User: How does this starting antibody Fv sit on its target, a DUF1631 domain-containing protein from Alphaproteobacteria, possibly just one domain of it?

Target: MSSLAKLTIKPVTRQTKLSPIEARRNKLLTAIDEQLQVADAAMRGEEYAVTLSRWSKNDAGEKVRVQRQKVVRSWFFAQDGGFYVQCKYGSKAIALSKDGNAVFVKQLADVKPVLETLRSATANGELDAYVAMAINTRKNRDKLAS

Starting design: VH: QVQLVQSGAEVKKPGSSVKVSCKASGGSILAFTLSWVRQAPGQGLEWMGWIIPIFEITNYAQKFQGRVIITADESSNTAYMELNSLKSEDTAVYYCAKELDDIEDDGLGEEEEEKAIWGQGTMVTVSS VL: DIVLTQTPLSLPVSLGDQASISCRSSQSLLYSNGNTYLHWYLQKPGQSPKLLIYKASNRASGVPDRFSGSGSGTDFTLKISRVEAEDLGVYFCSQDYDVRAITFGAGTKLELK

In silico complex, binder last:
Amino acid sequence: MSSLAKLTIKPVTRQTKLSPIEARRNKLLTAIDEQLQVADAAMRGEEYAVTLSRWSKNDAGEKVRVQRQKVVRSWFFAQDGGFYVQCKYGSKAIALSKDGNAVFVKQLADVKPVLETLRSATANGELDAYVAMAINTRKNRDKLAS
Amino acid sequence: QVQLVQSGAEVKKPGSSVKVSCKASGGSILAFTLSWVRQAPGQGLEWMGWIIPIFEITNYAQKFQGRVIITADESSNTAYMELNSLKSEDTAVYYCAKELDDIEDDGLGEEEEEKAIWGQGTMVTVSS
Amino acid sequence: DIVLTQTPLSLPVSLGDQASISCRSSQSLLYSNGNTYLHWYLQKPGQSPKLLIYKASNRASGVPDRFSGSGSGTDFTLKISRVEAEDLGVYFCSQDYDVRAITFGAGTKLELK
């Protein structure tokens, strides 16, 4: 009896990639978490910025690490006596119902609860079909509205 | 994977209407565009229209405008095609099909290629 | 509407032959995003159409590499390098370049001599 016979040996392949649906959810969740920070900063009268780091070439042609601040654009904006909150996948605002693309609230303080609701809906898969339709290159809402 | 199962064959009289069902399984009809295509006996394929169920948007071929109604029901995961004012030349096999939609590939995950998926077809015979 | 003209309408072959089917569009199917919206289907007797080639040259999943699609703009070709018995049936080209007016070619019947 070999030493291996004492072990529970099973076939496995390590899964290191997400499905397209899971990857899209994670991208949207990350963006919502960023927008929660934007909303918190806005409550303090501030902008939210992140530090970006990338390789660049100096005047001598050498690769160097460059850091810069980037202000995160808000998904929410003041209009019509309150605030509209959009949900964006990359640069694309996604529909949140068959005919609506934003949530309206009366006060800036109400924006964060909306973002928390969008976060939960994303994690539960409730926005998956809306994301898929928003990234449809020819049948997205913008192209069909014209 | 998504599968589409259609309702059974029908025999209809001229002037009547038919409503063919198309039930999806293995995925939600909200996630894709669904078309209806017909084929008269021994003839080619003729697109009738599509629906985008999540937006409740329909688009009909000009030939069928005013006679065809395409709908979807989220709760039953079923699409329907109703053709009114039937004539003998409407005798055909009616197919529902999941469209091959262009979805952006972010390169963030492993993805199987999208397939156009067709129902088994529903024979509708219009005769006196 | 965009007219798709297939030739020939009937293509008699022997098993093992190379087969070539043409589809000509009344206008370019090259979209602004760089995709060409021309697709090929096979309908075997008593079956629903099955996708073979999408966007002019991409084989659908499970389609043997003896099938190839080529062409650009208005002129498209489907080739079968070695016809097998399961390849017999009617081949259709289809366009959804115009998503509001999808059209099909009349079909090419691939049949034994």

Model: All structures and binding changes here come from a prediction model, not from measurement. Numbering is sequential along each chain, and binder residues are marked VH or VL.

In CDR-H2, VH I54 rests on target A129 and Y130, VH F55 on target A95 and M133, and VH E56 on target K98. In CDR-H3, VH D102 and E104 pair backbone to backbone with target T137 and I135. VH E104 also salt-bridges target K92, VH D106 hydrogen-bonds to target Y89, and VH L108 lies against target A23 and K27. In CDR-L3, VL D96 salt-bridges target R138 and VL R100 touches target L144.

User: VH I54E: good idea or bad idea for binding?

Model: Bad idea; predicted binding drops sharply. The isoleucine covers target A129 and Y130, whereas the mutant has no reliable placement. Burying a charge against that nonpolar helix surface is probably costly.

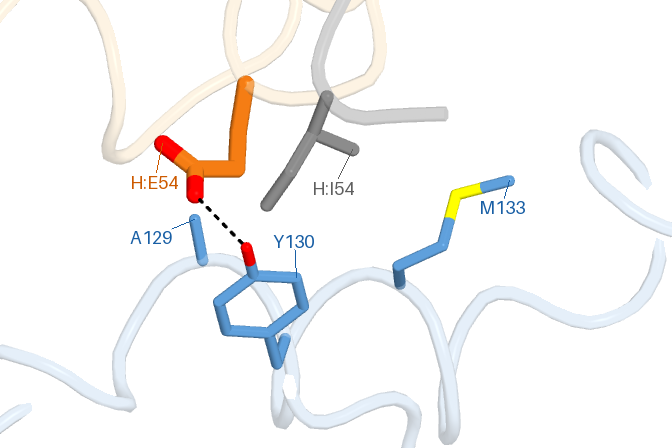
VH I54E beside target A129, Y130 and M133, with the old side chain gray, the new one orange and target residues blue. In every panel, a dashed line is a polar contact in that particular model; the discussion ignores those that don't recur across predictions.

User: Is the VL D96P mutant worse at binding than the current lead?

Model: No, it is predicted to be equivalent. The salt bridge to target R138 gives way to a backbone hydrogen bond with the same residue, so the charge pair seems dispensable in this pose. The starting design remains the current lead.

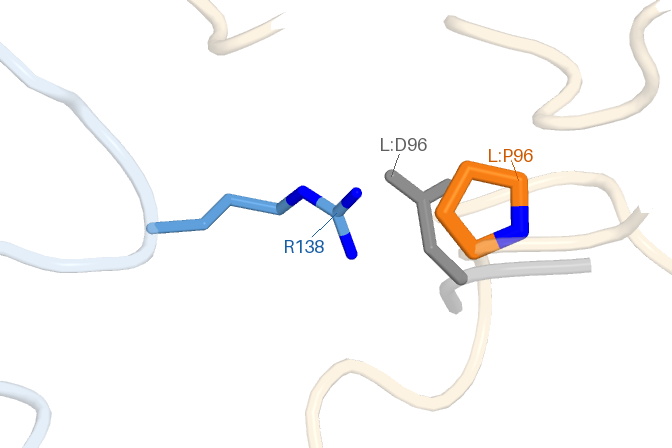
VL D96P with target R138.

User: Is VH G109E likely to make the binder stickier?

Model: No, likely unchanged in the model. Neither residue at this CDR-H3 position holds a steady contact, so the added charge finds no partner. Some packing by nearby loop residues disappears at no apparent cost.

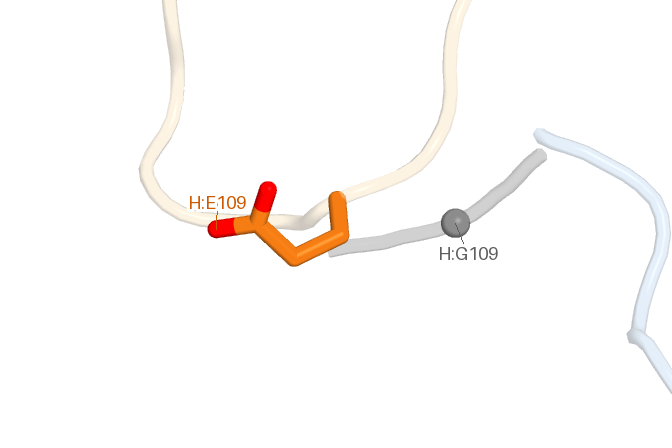
VH G109E, with the old binder laid onto the new pose and no target residue close enough to draw.

User: After VH I54S, does binding go down?

Model: Yes, predicted binding goes down steeply, and the model cannot settle on a pose. Small, polar serine presumably cannot cover target A129 and Y130 as isoleucine does, so charge is not the only problem here.

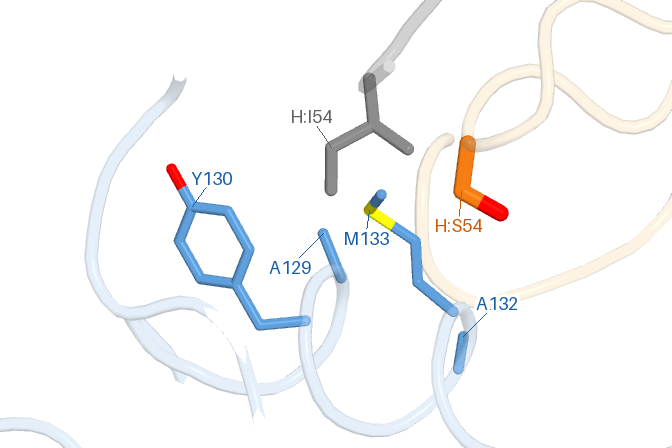
VH I54S near target A129, Y130, A132 and M133.

User: Explain whether VH F55R gains or loses affinity.

Model: It loses a great deal of predicted affinity. The phenyl ring lies on target A95 and M133, while the arginine mutant has no dependable pose. A positive charge probably suits neither that greasy patch nor nearby target K98.

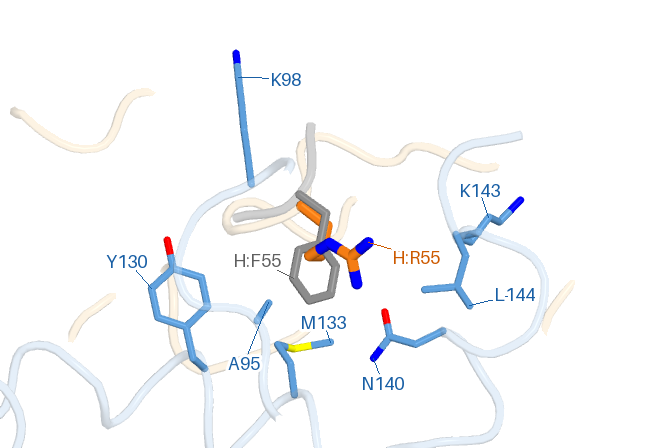
VH F55R with target residues including A95, K98, Y130 and M133.

User: Is VH D102N/G109A an improvement or a regression?

Model: Neither; it is predicted to perform on par. Asparagine keeps the backbone pairing with target T137 and adds hydrogen bonds to it, while the alanine, like the glycine, makes no lasting contact. A new salt bridge from VH E113 to target R24 brings no net gain, and the edits are not kept.

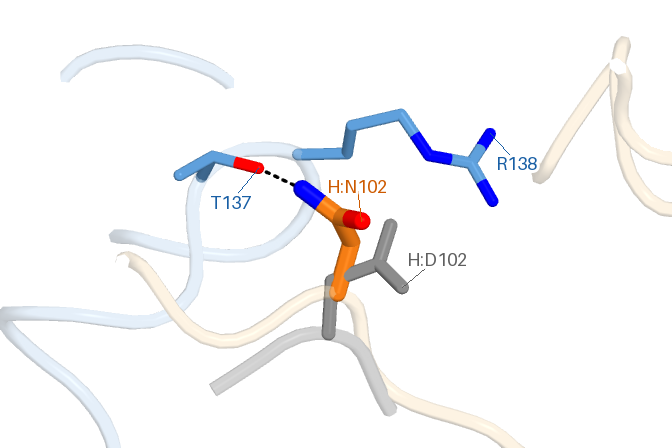
VH D102N with target T137 and R138.

User: Is VH T33D a good idea for binding?

Model: Bad idea; computed binding falls heavily. This CDR-H1 threonine has no steady target contact, yet the mutant cannot be placed with confidence. The contacts do not explain the loss.

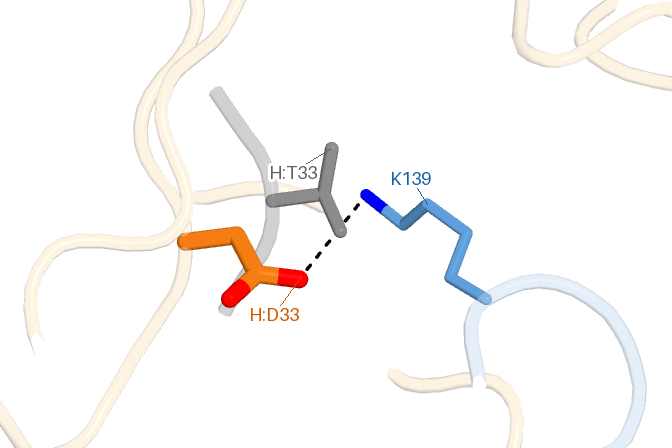
VH T33D with target K139.

User: Does VH F55I/VL Y97G bind worse than the current lead?

Model: Yes, it is predicted to be far worse, with no trustworthy pose. Isoleucine may not replace the flat ring on target A95 and M133. VL Y97 has no stable contact, but glycine could loosen CDR-L3, so either edit may be responsible.

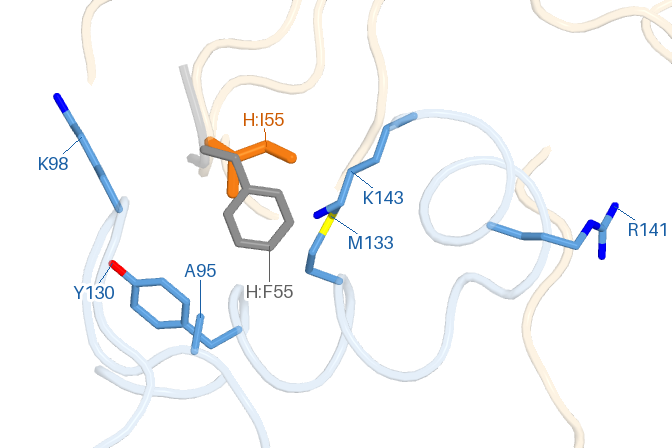
VH F55I with target residues including A95, K98, Y130 and M133.

User: Would VH I103G/E111S make it stickier?

Model: No, predicted binding is about the same. Side-chain packing on target I135 becomes a backbone hydrogen bond to it, and VH position 111 stays unengaged. The pose shifts: VH D102 leaves target T137, while VH W50, I52 and I57 find new contacts, which may compensate. The current lead stays.

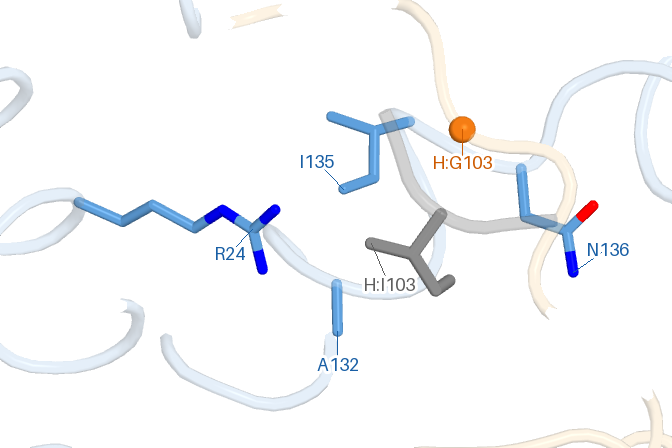
VH I103G with target R24, A132, I135 and N136.

User: Does binding go down after VH I54N?

Model: Yes, a long way in the prediction, and the pose becomes uncertain. Asparagine is close to isoleucine in size, so its polar amide is the likely mismatch with target A129 and Y130.

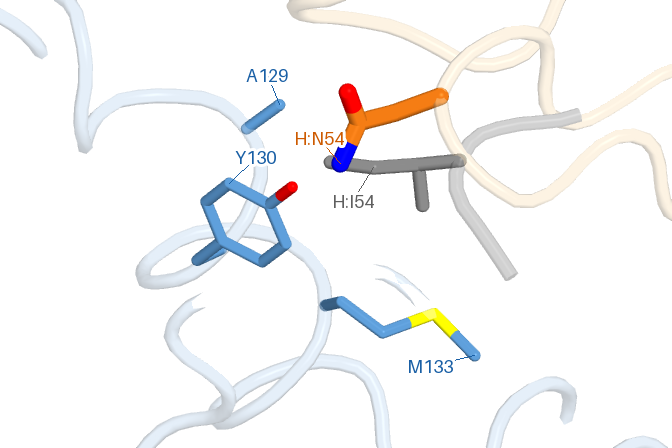
VH I54N beside target A129, Y130 and M133.

User: Does VL Y31F gain or lose affinity against the current lead?

Model: It gains predicted affinity and becomes the current lead. The CDR-L1 tyrosine only grazes target R138, whereas phenylalanine packs against target R141, and VL R100 picks up target D142. Removing the hydroxyl may let the ring settle along the arginine.

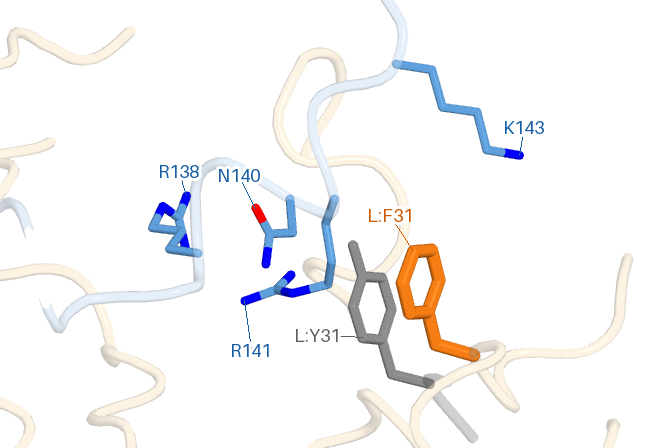
VL Y31F with target R138, N140, R141 and K143.

User: For binding, is VH I54L an improvement or a regression?

Model: A predicted improvement, so it joins VL Y31F in the current lead. Leucine keeps target A129 and Y130 and also reaches M133. It stays nonpolar, unlike glutamate, serine and asparagine, and branching farther from the backbone apparently fits this helix better.

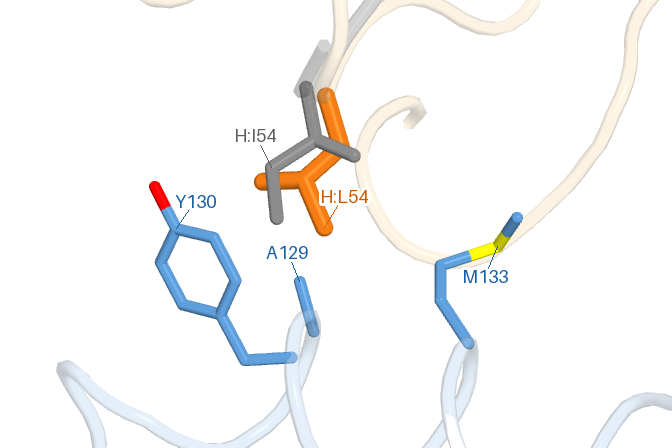
VH I54L beside target A129, Y130 and M133.

User: And VH L108A, good idea or bad?

Model: Bad idea; modelled binding drops. In the current lead, the leucine spans target A23, R24 and K27, while alanine reaches only the first two. Elsewhere, VH D102 loses a salt bridge to target R141. A methyl group may be too little to steady CDR-H3 against this helix.

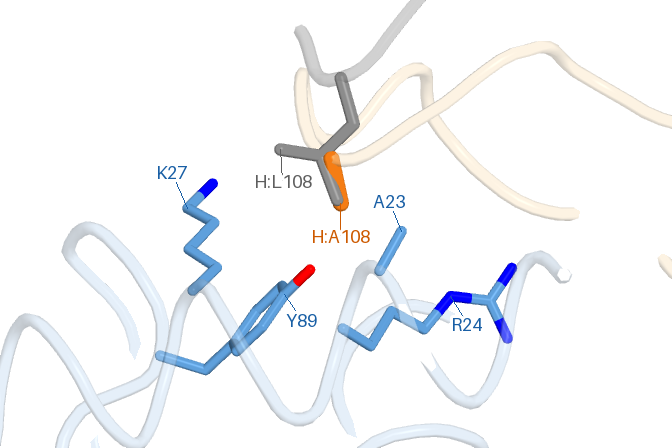
VH L108A with target A23, R24, K27 and Y89.

User: Is VL F31Y/D96A worse at binding than the current lead?

Model: Yes, it is predicted to be worse. In the current lead, VL F31 packs on target R141, and VL D96 holds that arginine by a salt bridge and a backbone hydrogen bond. Both new residues contact target R138 instead. Losing R141 plausibly hurts, but undoing VL Y31F could account for the drop without the alanine.

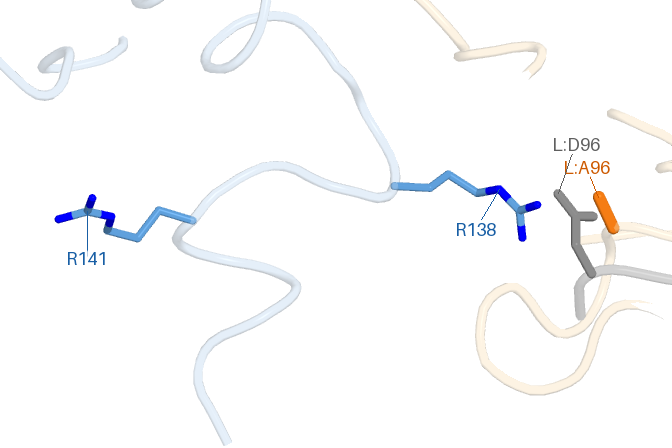
VL D96A with target R138 and R141.

User: Is VH D102S/VL F31E likely to be stickier?

Model: No, it is expected to be far less sticky. Serine still touches target R138 but gives up the hydrogen bonds to target N136 and T137 and the salt bridge to R141. Glutamate loses the ring's packing on target R141 and finds no steady partner, despite its complementary charge. Both edits loosen the hold on that arginine, and their shares cannot be separated.

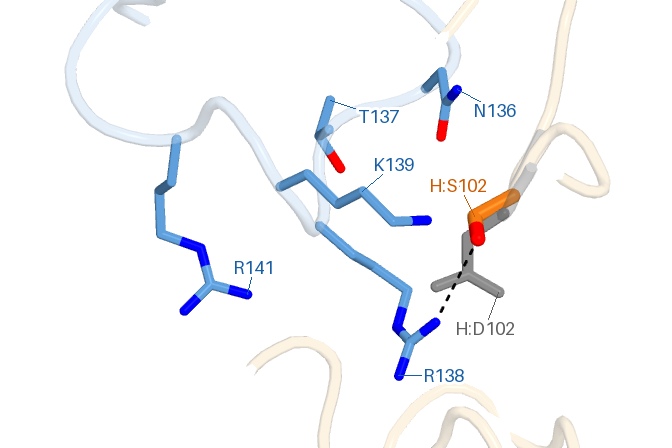
VH D102S with target N136, T137, R138, K139 and R141.

User: After VH E56D/VL R100K, is binding going down?

Model: Yes, predicted binding goes down. The shorter aspartate only brushes target K98, where glutamate makes a salt bridge. Lysine loses the arginine's salt bridge to target D142 and hardly reaches L144. Both edits conserve charge, which suggests that reach and shape matter at one or both sites.

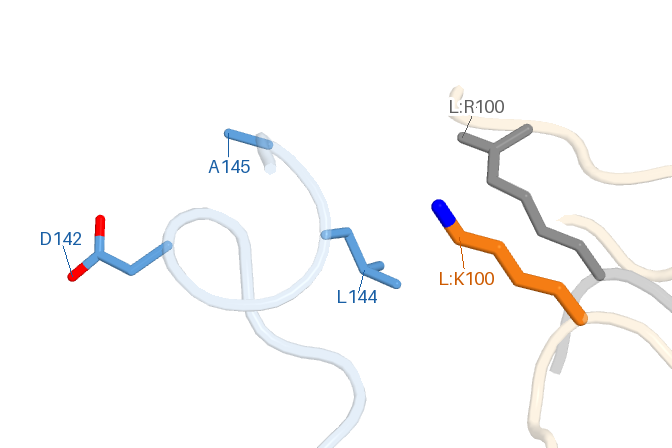
VL R100K with target D142, L144 and A145.

User: Explain whether VH D101Q/L108V gains or loses affinity.

Model: It gains predicted affinity, and both edits enter the current lead. Glutamine only skims target N136, to which aspartate hydrogen-bonds, and valine keeps target A23 and R24 but not K27. These losses do not explain the gain, and neither edit can be credited alone. Alanine at VH 108 touches the same residues as valine, so the missing K27 contact is probably not the whole reason that mutant falls behind.

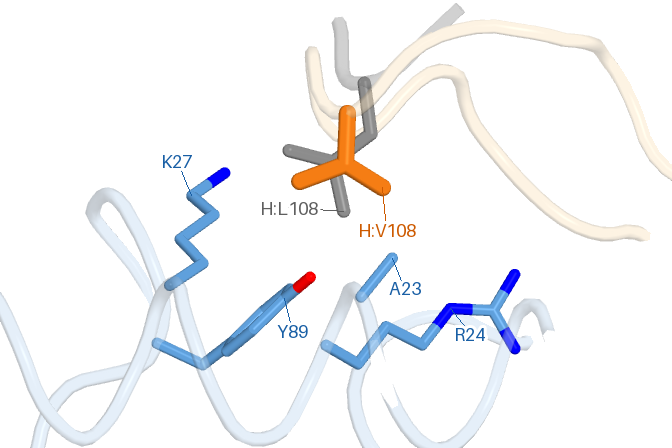
VH L108V with target A23, R24, K27 and Y89.

User: Which design is best overall, and what does this target want?

Model: The best carries VH I54L/D101Q/L108V and VL Y31F. It has a confidently modelled interface and is predicted to bind far better than the start.

Final design: VH: QVQLVQSGAEVKKPGSSVKVSCKASGGSILAFTLSWVRQAPGQGLEWMGWIIPLFEITNYAQKFQGRVIITADESSNTAYMELNSLKSEDTAVYYCAKELQDIEDDGVGEEEEEKAIWGQGTMVTVSS VL: DIVLTQTPLSLPVSLGDQASISCRSSQSLLFSNGNTYLHWYLQKPGQSPKLLIYKASNRASGVPDRFSGSGSGTDFTLKISRVEAEDLGVYFCSQDYDVRAITFGAGTKLELK

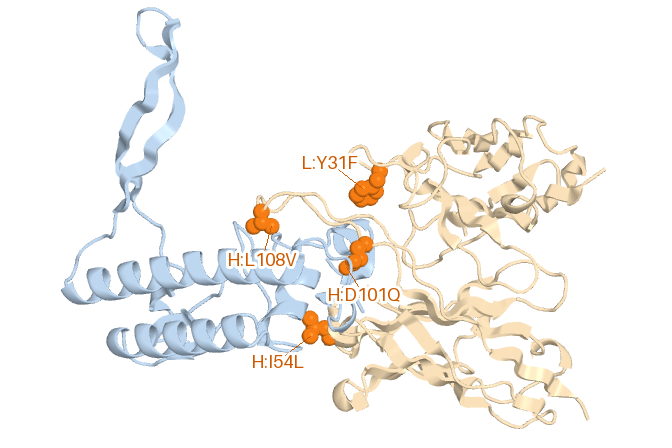
The final complex, with the target pale blue, the binder pale orange and side chains that differ from the start as orange spheres.

The predictions favor nonpolar cover for target A95, A129, Y130 and M133, with leucine at VH 54 and phenylalanine at VH 55. Around target R141, they favor phenylalanine at VL 31, accompanied by aspartates at VL 96 and VH 102.

In CDR-H3, the favored design pairs VH D102 and E104 with the backbone of target T137 and I135, and sets valine at VH 108 against target A23 and R24, together with glutamine at VH 101. VH E99, E104, D106 and E112 form salt bridges to the target's basic residues, though these are not tested singly. Long charged side chains are preferred at VH E56 and VL R100, where they reach target K98 and D142.

The predictions argue against polar or charged residues at VH 54, arginine at VH 55, aspartate at VH 33, alanine at VH 108, and combined edits that release target R141. Although this target surface is rich in lysine and arginine, simply adding acid brings no predicted gain at any position tried.